A tyrosine in a loop of the target, a YARHG domain-containing protein from Leptotrichia, was the landmark of this binding site. In the starting antibody Fv, residues from the heavy chain's first and third complementarity-determining regions (CDRs) gathered around it, while the light chain met a nearby tryptophan and a helical surface.

Target sequence: MNENSSSTTVNGSNDFNSNLDLNDLHKLINEVNSGDDSSLSNYIKADLRILRNMVFAEKGFRIQKAGLKEYFEQKSWYNPYIDNQNDISLNIKEKRFLKAVQKYEEN

Starting design: VH: QVQLVQSGGGVVQPGRSLKLSCLASGYDFTKYSMNWVKQRPGRGLEWIGRIKPETGKIHYNQDFKDRFTISRDKSKNTLYLQMNSLRPEDTAVYYCARTYPHAPYDWGQGTLVTVSS VL: DIQMTQSPSTLSASVGDRVTITCKASENVYKFFSWYQQKPGKAPKLLIYGADNLQTGVPSRFSGSGSGTDFTLTISSLQPDDFATYYCGQLYGIVVTFGQGTKVEVK

In silico complex, binder last:
């Protein structure tokens, strides 16, 4: 789940941006699982990357990639304890969400 | 085995200072947030703050930030609580605790601080 | 700060009773929520983490449920070792907060 991207070069925007947090993630998970993933097209790839990793960060996975590590470390709820991604258990809604995000992140 | 061994408590006069220690062993000290928690006699639990030992980043309960300072020494695997300008209402048992898996989980034995003339 | 409100403050019960303690958060804490047991002169002991995960070594008569703002600790059949004070706590907010406690005492 490691990323190497810079948002500072896009149209004068320096937004690796956002205050994306758990309310945003859970709203999007619910939308995708209701059959509508179209709002994901409104997010730049850097934000989709944050959302994808937030699924794991919420479950206690220790994010190591520079940039993402610092992003999640500022979140009060982020207290990781799992070092191996294979130890993360995802439910069906989370799996569907991750697949949808990957679709928009790769396109 | 995770162990948190506390020291540094005692009886002090109002207005004085005291530094509590919490020695951690049995795990990688740098990988887990550490907490201080206060419990006055017959009262509930009151969180003082949390430090990430790798970075030294601290979040405080605003009620304590002016008088209490959390720190750590990574080379000694030790967490500290510096308490200044002590008042009688600071009389309490103080616990250190390691965060795992989303809460203070491993607790030290507690250190009694008594502030009285 | 996120306020945590426990009910009841004191509960009288007999061995064998089903005991239910509730905790309400003033804001959504998702599942960043835990239950603790404390006996006099002892440090708190974690019972339930992530709202509904039983900590290793805790008897299966303890269970937790809830997410968001409303949480419940249940002891299915109270045992003599269970007379204690119980606290809820949340770690979602910047400031960690605990409920005021529920003392479970002999009827």
């Amino acid at each position: 789940m490691n990323e190497n991207s810079s948002s500072t070069t896009v149209n004068g925007s320096n937004d690796f941006n956002s205050n994306l947090d758990l309310n945003d993630l859970h709203k999007l998970i619910n939308e995708v699982n209701s059959g509508d993933d179209s709002s994901l097209s409104n997010y730049i790839k850097a934000d989709l990357r944050i959302l994808r990793n937030m699924v794991f960060a919420e479950k206690g996975f220790r994010i190591q990639k520079a940039g993402l590590k610092e992003y999640f470390e500022q979140k009060s709820w982020y207290n990781p304890y799992i070092d191996n991604q294979n130890d993360i258990s995802l439910n069906i809604k989370e799996k569907r969400f991750l697949k949808a995000v990957q679709k928009y992140e790769e396109n | 085995q995770v162990q948190l061994v506390q020291s540094g408590g005692g009886v002090v006069q109002p207005g004085r200072s005291l530094k509590l220690s919490c020695l951690a062993s049995g795990y990688d000290f740098t990988k887990y947030s550490m907490n201080w928690v206060k419990q006055r006699p017959g009262r509930g639990l009151e969180w003082i703050g949390r430090i990430k030992p790798e970075t030294g980043k601290i979040h405080y309960n605003q009620d304590f930030k002016d008088r209490f300072t959390i720190s750590r020494d990574k080379s000694k695997n030790t967490l500290y609580l510096q308490m200044n300008s002590l008042r009688p209402e600071d009389t309490a048992v103080y616990y250190c605790a390691r965060t795992y898996p989303h809460a203070p989980y491993d607790w030290g034995q507690g250190t009694l601080v008594t502030v009285s003339s | 700060d996120i306020q945590m409100t426990q009910s009841p403050s004191t509960l009288s019960a007999s061995v064998g009773d089903r005991v239910t303690i509730t905790c309400k958060a003033s804001e959504n804490v998702y599942k960043f929520f835990s239950w603790y047991q404390q006996k006099p002169g002892k440090a708190p002991k974690l019972l339930i983490y992530g709202a509904d995960n039983l900590q290793t070594g805790v008897p299966s008569r303890f269970s937790g449920s809830g997410s968001g703002t409303d949480f419940t600790l249940t002891i299915s059949s109270l045992q003599p070792d269970d007379f204690a004070t119980y606290y809820c706590g949340q770690l979602y907010g910047i400031v960690v907060t605990f409920g005021q406690g529920t003392k479970v005492e002999v009827k």

All structures and effects on binding described here were computed, not measured by experiment. Residues are numbered sequentially along each chain, and those marked heavy or light belong to the binder. Each design was made from the best one so far, the incumbent.

## Design 1: heavy Y32F/light G93I

With heavy Y32F/light G93I, binding was predicted to be far looser than in the starting design. Heavy Tyr32 had rested against target Tyr81, and the backbone of light Gly93 had hydrogen-bonded to target Ser76. One change removed a hydroxyl and the other added a branched side chain. The variant could not be placed reliably on the target, and neither change could be blamed alone.

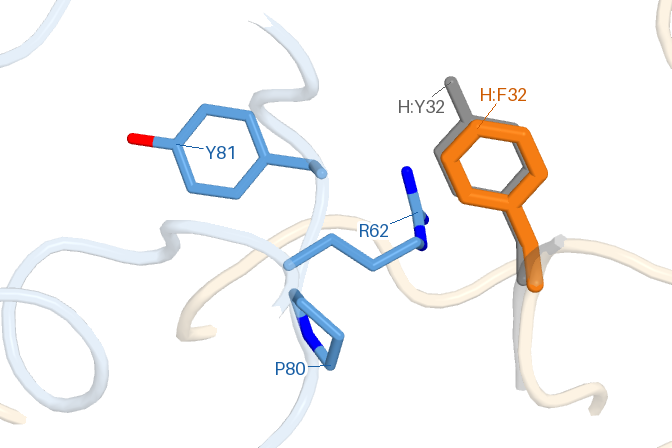
Heavy Y32F, laid onto the earlier design's pose, with the old side chain gray, the new one orange, and target Arg62, Pro80 and Tyr81 blue. The close-ups each come from a single predicted structure, whose polar contacts are dashed; the discussion ignores those that don't recur across predictions.

## Design 2: light Y30F

The light Y30F variant's affinity was estimated to be higher than the incumbent's. In CDR-L1, Tyr30 had lain against target Leu22 and His26 and hydrogen-bonded to the backbone of target Asn23. Phenylalanine gave up that bond but packed against all of these residues. A partly buried hydroxyl must shed water, and here its bond may not have repaid the cost. The change was carried forward.

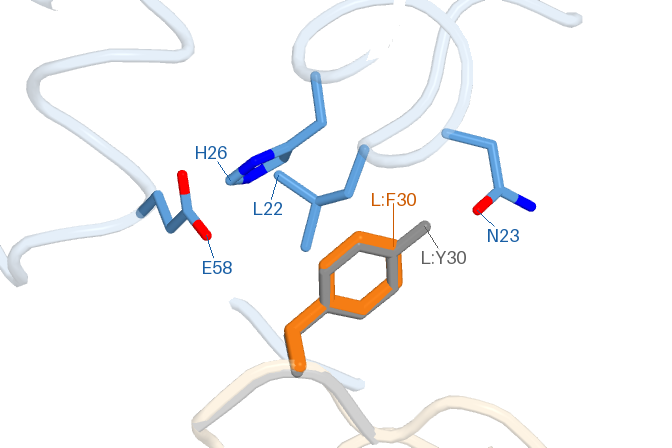
Light Y30F beside target Leu22, Asn23, His26 and Glu58.

## Design 3: light F32L

The binder bearing light F32L was predicted to underperform the incumbent by a wide margin. Light Phe32 had spanned target Leu22, Glu58 and Trp77, whereas leucine reached only Trp77. Hydrophobic character alone seemed insufficient where a broad ring had bridged separate segments of the target. Phenylalanine stayed.

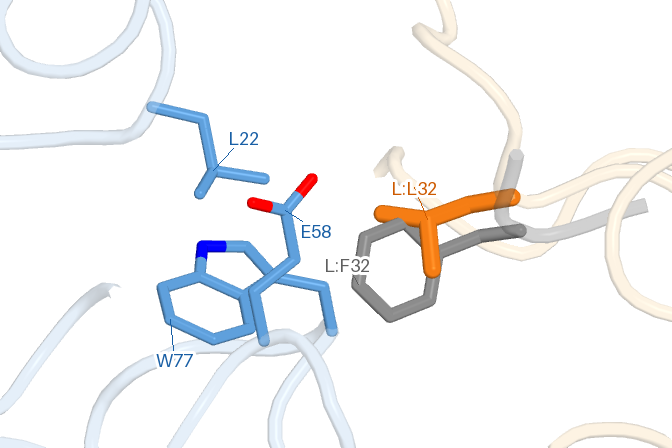
Light F32L beside target Leu22, Glu58 and Trp77.

## Design 4: heavy Y32G

In the heavy Y32G variant, the modelled association with the target was weaker than in the incumbent. Removing the ring ended this position's packing against target Tyr81, and its CDR-H1 neighbours suffered too. Heavy Lys31 lost its backbone hydrogen bond and packing with target Arg62, and heavy Ser33 its hydrogen bond to target Asn79. Glycine may have loosened the whole loop, and it was not kept.

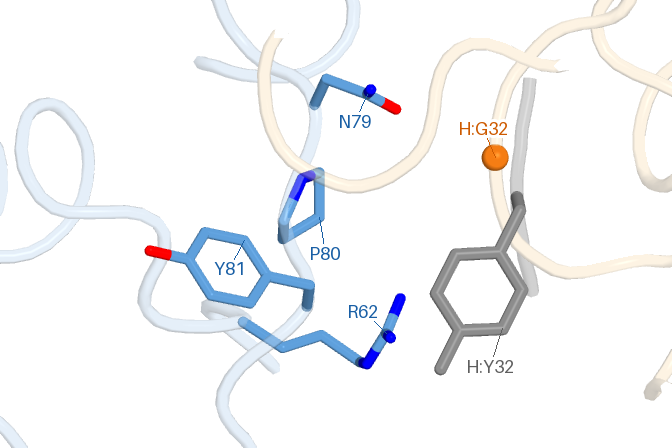
Heavy Y32G with target Arg62, Asn79, Pro80 and Tyr81.

## Design 5: light F30W/F32L

Light F30W/F32L was expected to be highly detrimental to binding relative to the incumbent. Together, the phenylalanines had covered target Leu22, Asn23, His26, Glu58 and Trp77, but no dependable arrangement emerged for their replacements. Since F32L alone had already caused a large loss, the result showed only that tryptophan did not rescue it. Both changes were dropped.

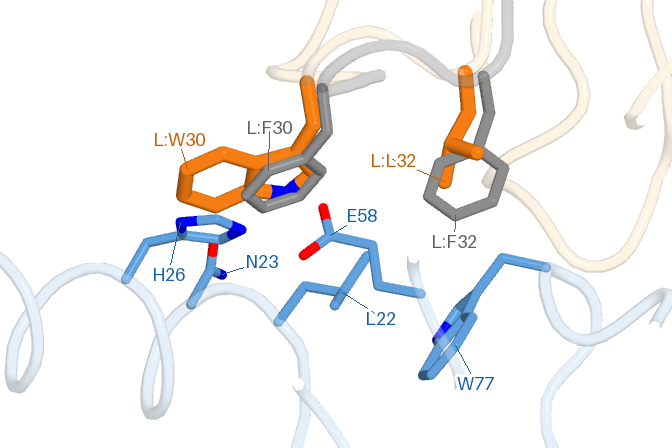
Light F30W/F32L with target Leu22, Asn23, His26, Glu58 and Trp77.

## Design 6: light F32Y/G93L

Predicted binding by the light F32Y/G93L variant trailed far behind the incumbent's. The first change added a hydroxyl to the ring lying against target Leu22, Glu58 and Trp77. The second added bulk at light Gly93, which by now only grazed target Ser76. Either could have crowded the interface, but the modelled complex was too uncertain to say, and neither was retained.

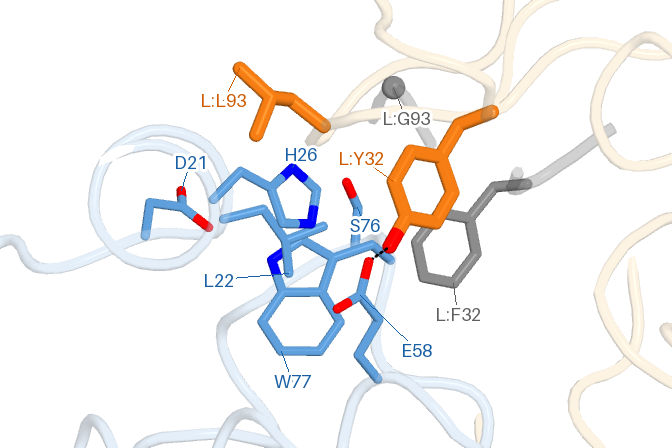
Light F32Y/G93L with target residues including Leu22, Glu58, Ser76 and Trp77.

## Design 7: heavy K31L

Heavy K31L gave a binder predicted to be looser than the incumbent. The lysine had formed a salt bridge with target Asp83 and packed against target Arg62, despite their like charges. Leucine preserved only the backbone hydrogen bond to Arg62. The salt bridge and packing apparently outweighed the repulsion, and lysine remained.

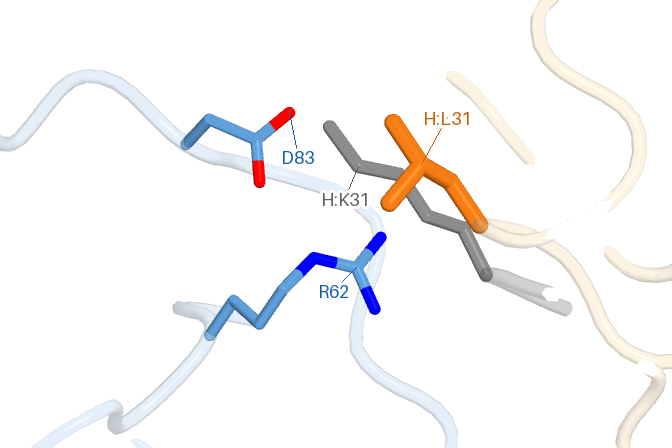
Heavy K31L beside target Arg62 and Asp83.

## Design 8: light F30W/F32V

The estimated affinity of light F30W/F32V was much lower than the incumbent's, and the pair was discarded. No trustworthy placement was found, so the new contacts were unknown. Valine is shorter than leucine and probably could not bridge target Leu22, Glu58 and Trp77 as light Phe32 had, although its effect was not separated from that of F30W.

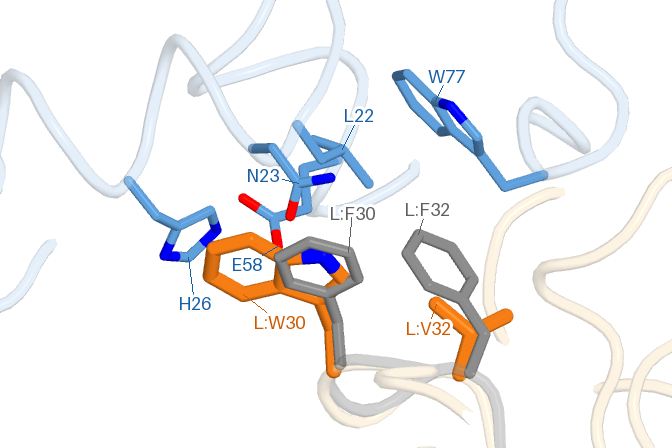
Light F30W/F32V, laid onto the earlier design's pose, with target Leu22, Asn23, His26, Glu58 and Trp77.

## Design 9: light G93N

The binder bearing light G93N fell short of the incumbent in predicted binding. Asparagine, like glycine, only brushed target Ser76, and elsewhere heavy Lys31 no longer held its charge close to target Arg62. These contacts did not explain the loss. Glycine, which was kept, may allow a CDR-L3 backbone shape that other residues adopt less easily.

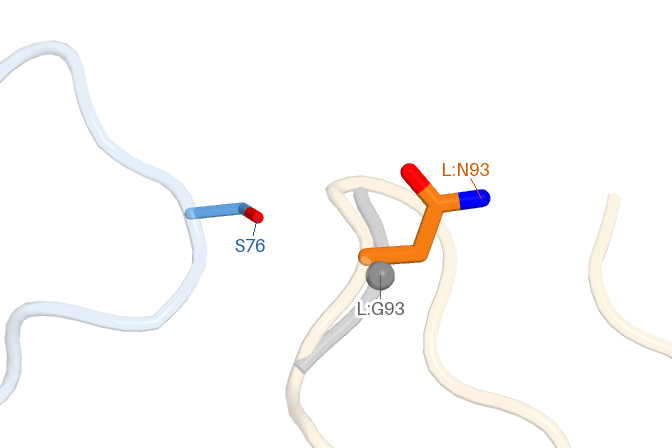
Light G93N beside target Ser76.

## Design 10: heavy P101V

In the heavy P101V variant, the computed hold on the target was stronger than in the incumbent. Valine packed against target Tyr81 as proline had, while neighbouring heavy His102 gained a hydrogen bond to the backbone of target Glu58. Removing proline's backbone constraint may have let CDR-H3 settle more favorably. This design became the incumbent.

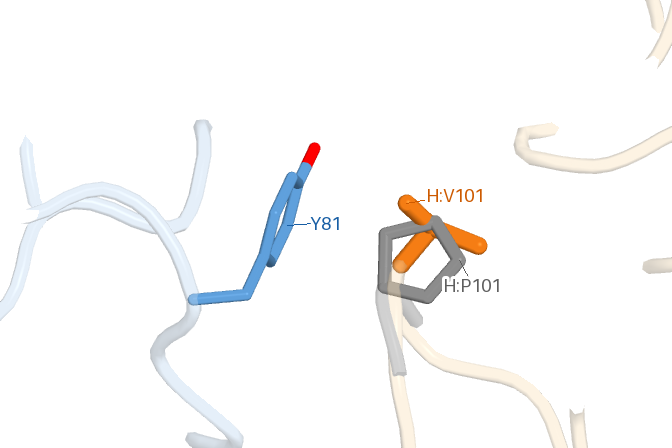
Heavy P101V beside target Tyr81.

## Design 11: heavy P104A

Relative to the incumbent, heavy P104A was predicted to harm binding. Neither residue made lasting contact with the target, yet heavy Thr99 lost its packing against target Asn79, and heavy His102 its bond to target Glu58. A new backbone hydrogen bond between heavy Val101 and target Asn79 did not compensate. This proline probably supported the shape of CDR-H3, and it stayed.

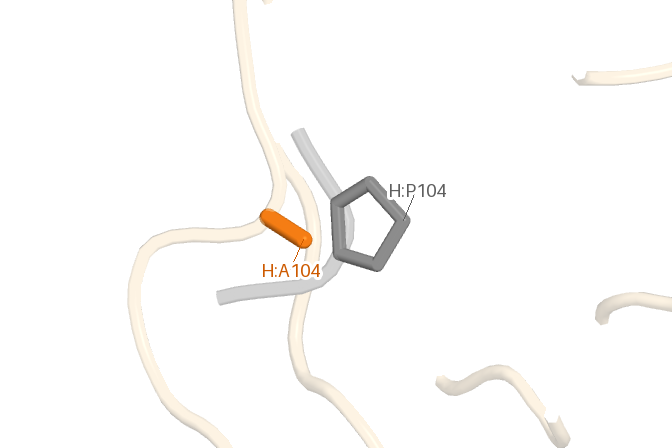
Heavy P104A, with no target residue close enough to be drawn.

## Design 12: heavy Y32H

Modelled binding by the heavy Y32H variant resembled that of the incumbent. Histidine maintained the packing against target Tyr81, suggesting that a smaller aromatic ring could serve where glycine had not. The close approach of like charges between heavy Lys31 and target Arg62 disappeared without evident benefit. The incumbent kept its tyrosine.

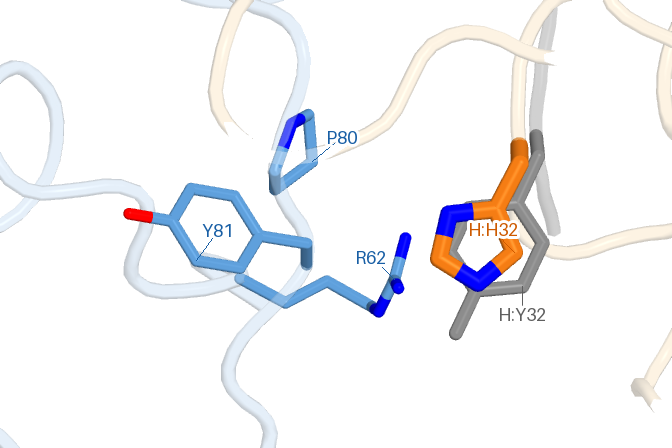
Heavy Y32H with target Arg62, Pro80 and Tyr81.

## Design 13: light G93L

With light G93L alone, predicted binding was far looser than the incumbent's. Leucine made only glancing contact with target Ser76, as glycine had, and light Tyr92 even gained a backbone hydrogen bond with target Trp77. The contacts thus left the loss unexplained, though it fitted a need for glycine's small size or flexibility. The change was rejected, and it could have sufficed to spoil Design 6.

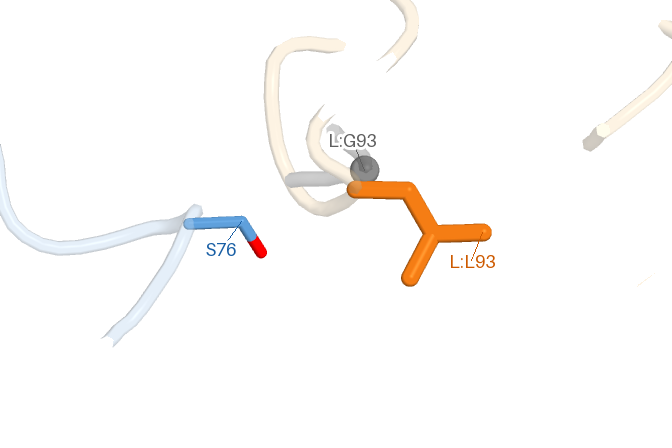
Light G93L beside target Ser76.

## Design 14: light F30Q

The light F30Q variant's affinity was estimated to be lower than the incumbent's. Glutamine hydrogen-bonded to target Asn23 and His26 and still lay against His26, but lost the ring's packing with target Leu22 and Asn23. As in Design 2, nonpolar coverage of this helix appeared more valuable than hydrogen bonding. Phenylalanine was retained.

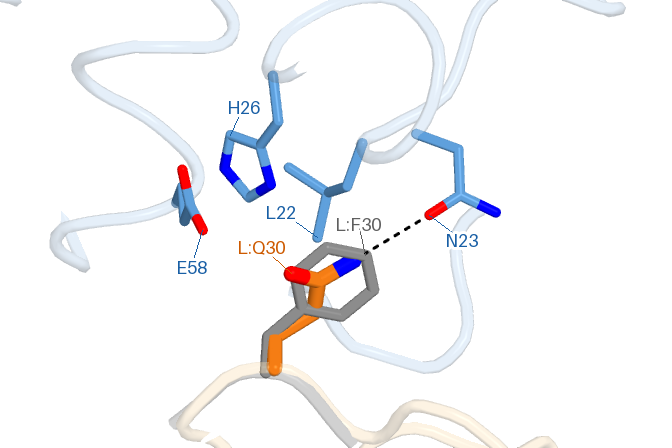
Light F30Q beside target Leu22, Asn23, His26 and Glu58.

## Design 15: heavy V101G/light I94K

The binder bearing heavy V101G/light I94K was predicted to outperform the incumbent. Heavy Val101 had packed against target Tyr81 and light Ile94 against target Ser76, and both contacts became marginal. Meanwhile, heavy Arg50 recovered a hydrogen bond to the backbone of target Ser76, seen in the starting design. Removing the branched side chains may have let the loops reseat, but neither change could be credited alone. Both were carried forward.

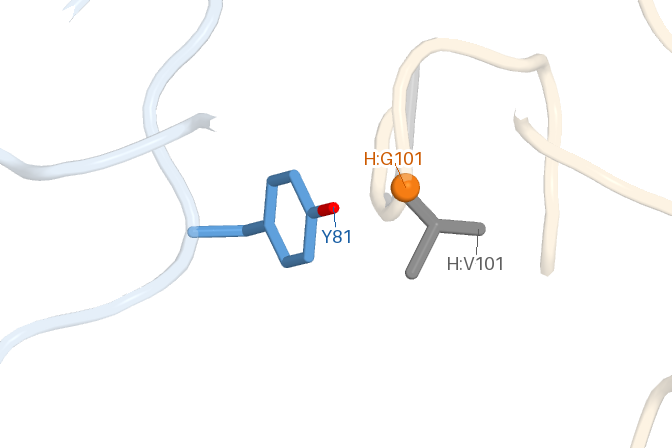
Heavy V101G beside target Tyr81.

## Design 16: heavy T99A

In the heavy T99A variant, the computed association was weaker than in the incumbent. Alanine lost threonine's packing against target Asn79, and heavy Ser33 lost its hydrogen bond to the same residue. Heavy Gly101 gained a backbone hydrogen bond with that asparagine, but this apparently could not replace the side-chain contacts. Threonine remained.

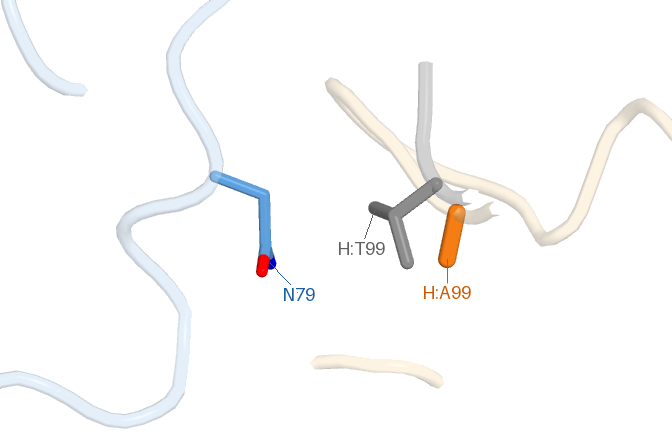
Heavy T99A beside target Asn79.

## The resulting binder

Design 15 was the best overall, combining light Y30F/I94K with heavy P101G. It was predicted to bind far better than the starting design, with a confidently modelled interface.

Final design: VH: QVQLVQSGGGVVQPGRSLKLSCLASGYDFTKYSMNWVKQRPGRGLEWIGRIKPETGKIHYNQDFKDRFTISRDKSKNTLYLQMNSLRPEDTAVYYCARTYGHAPYDWGQGTLVTVSS VL: DIQMTQSPSTLSASVGDRVTITCKASENVFKFFSWYQQKPGKAPKLLIYGADNLQTGVPSRFSGSGSGTDFTLTISSLQPDDFATYYCGQLYGKVVTFGQGTKVEVK

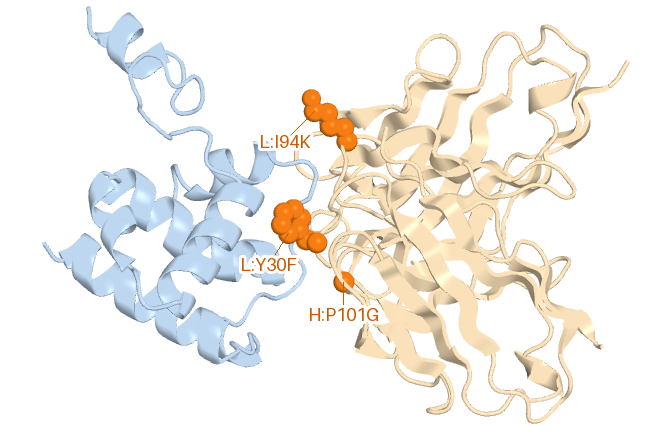
The whole final complex, with the target pale blue, the binder pale orange, and side chains that differ from the start as orange spheres.

## What the target wanted

On the light chain, the predictions favored phenylalanine at position 30, against target Leu22, Asn23 and His26, and at position 32, bridging target Leu22, Glu58 and Trp77. On the heavy chain, they favored lysine at 31 for target Asp83, a tyrosine or histidine ring at 32 for target Tyr81, and threonine at 99 for target Asn79. Heavy Tyr100 and His102 and light Tyr92 added aromatic packing, while heavy Ser33, Arg50, Lys52 and Glu54 supplied polar contacts, though none of these was varied.

Loop shape also seemed to matter. The predictions favored keeping light Gly93 and heavy Pro104 but replacing heavy Pro101, best of all with glycine alongside light Lys94. They argued against smaller aliphatic residues at light 32, added side chains at light 93, and trading a well-packed ring at light 30 for extra hydrogen bonds.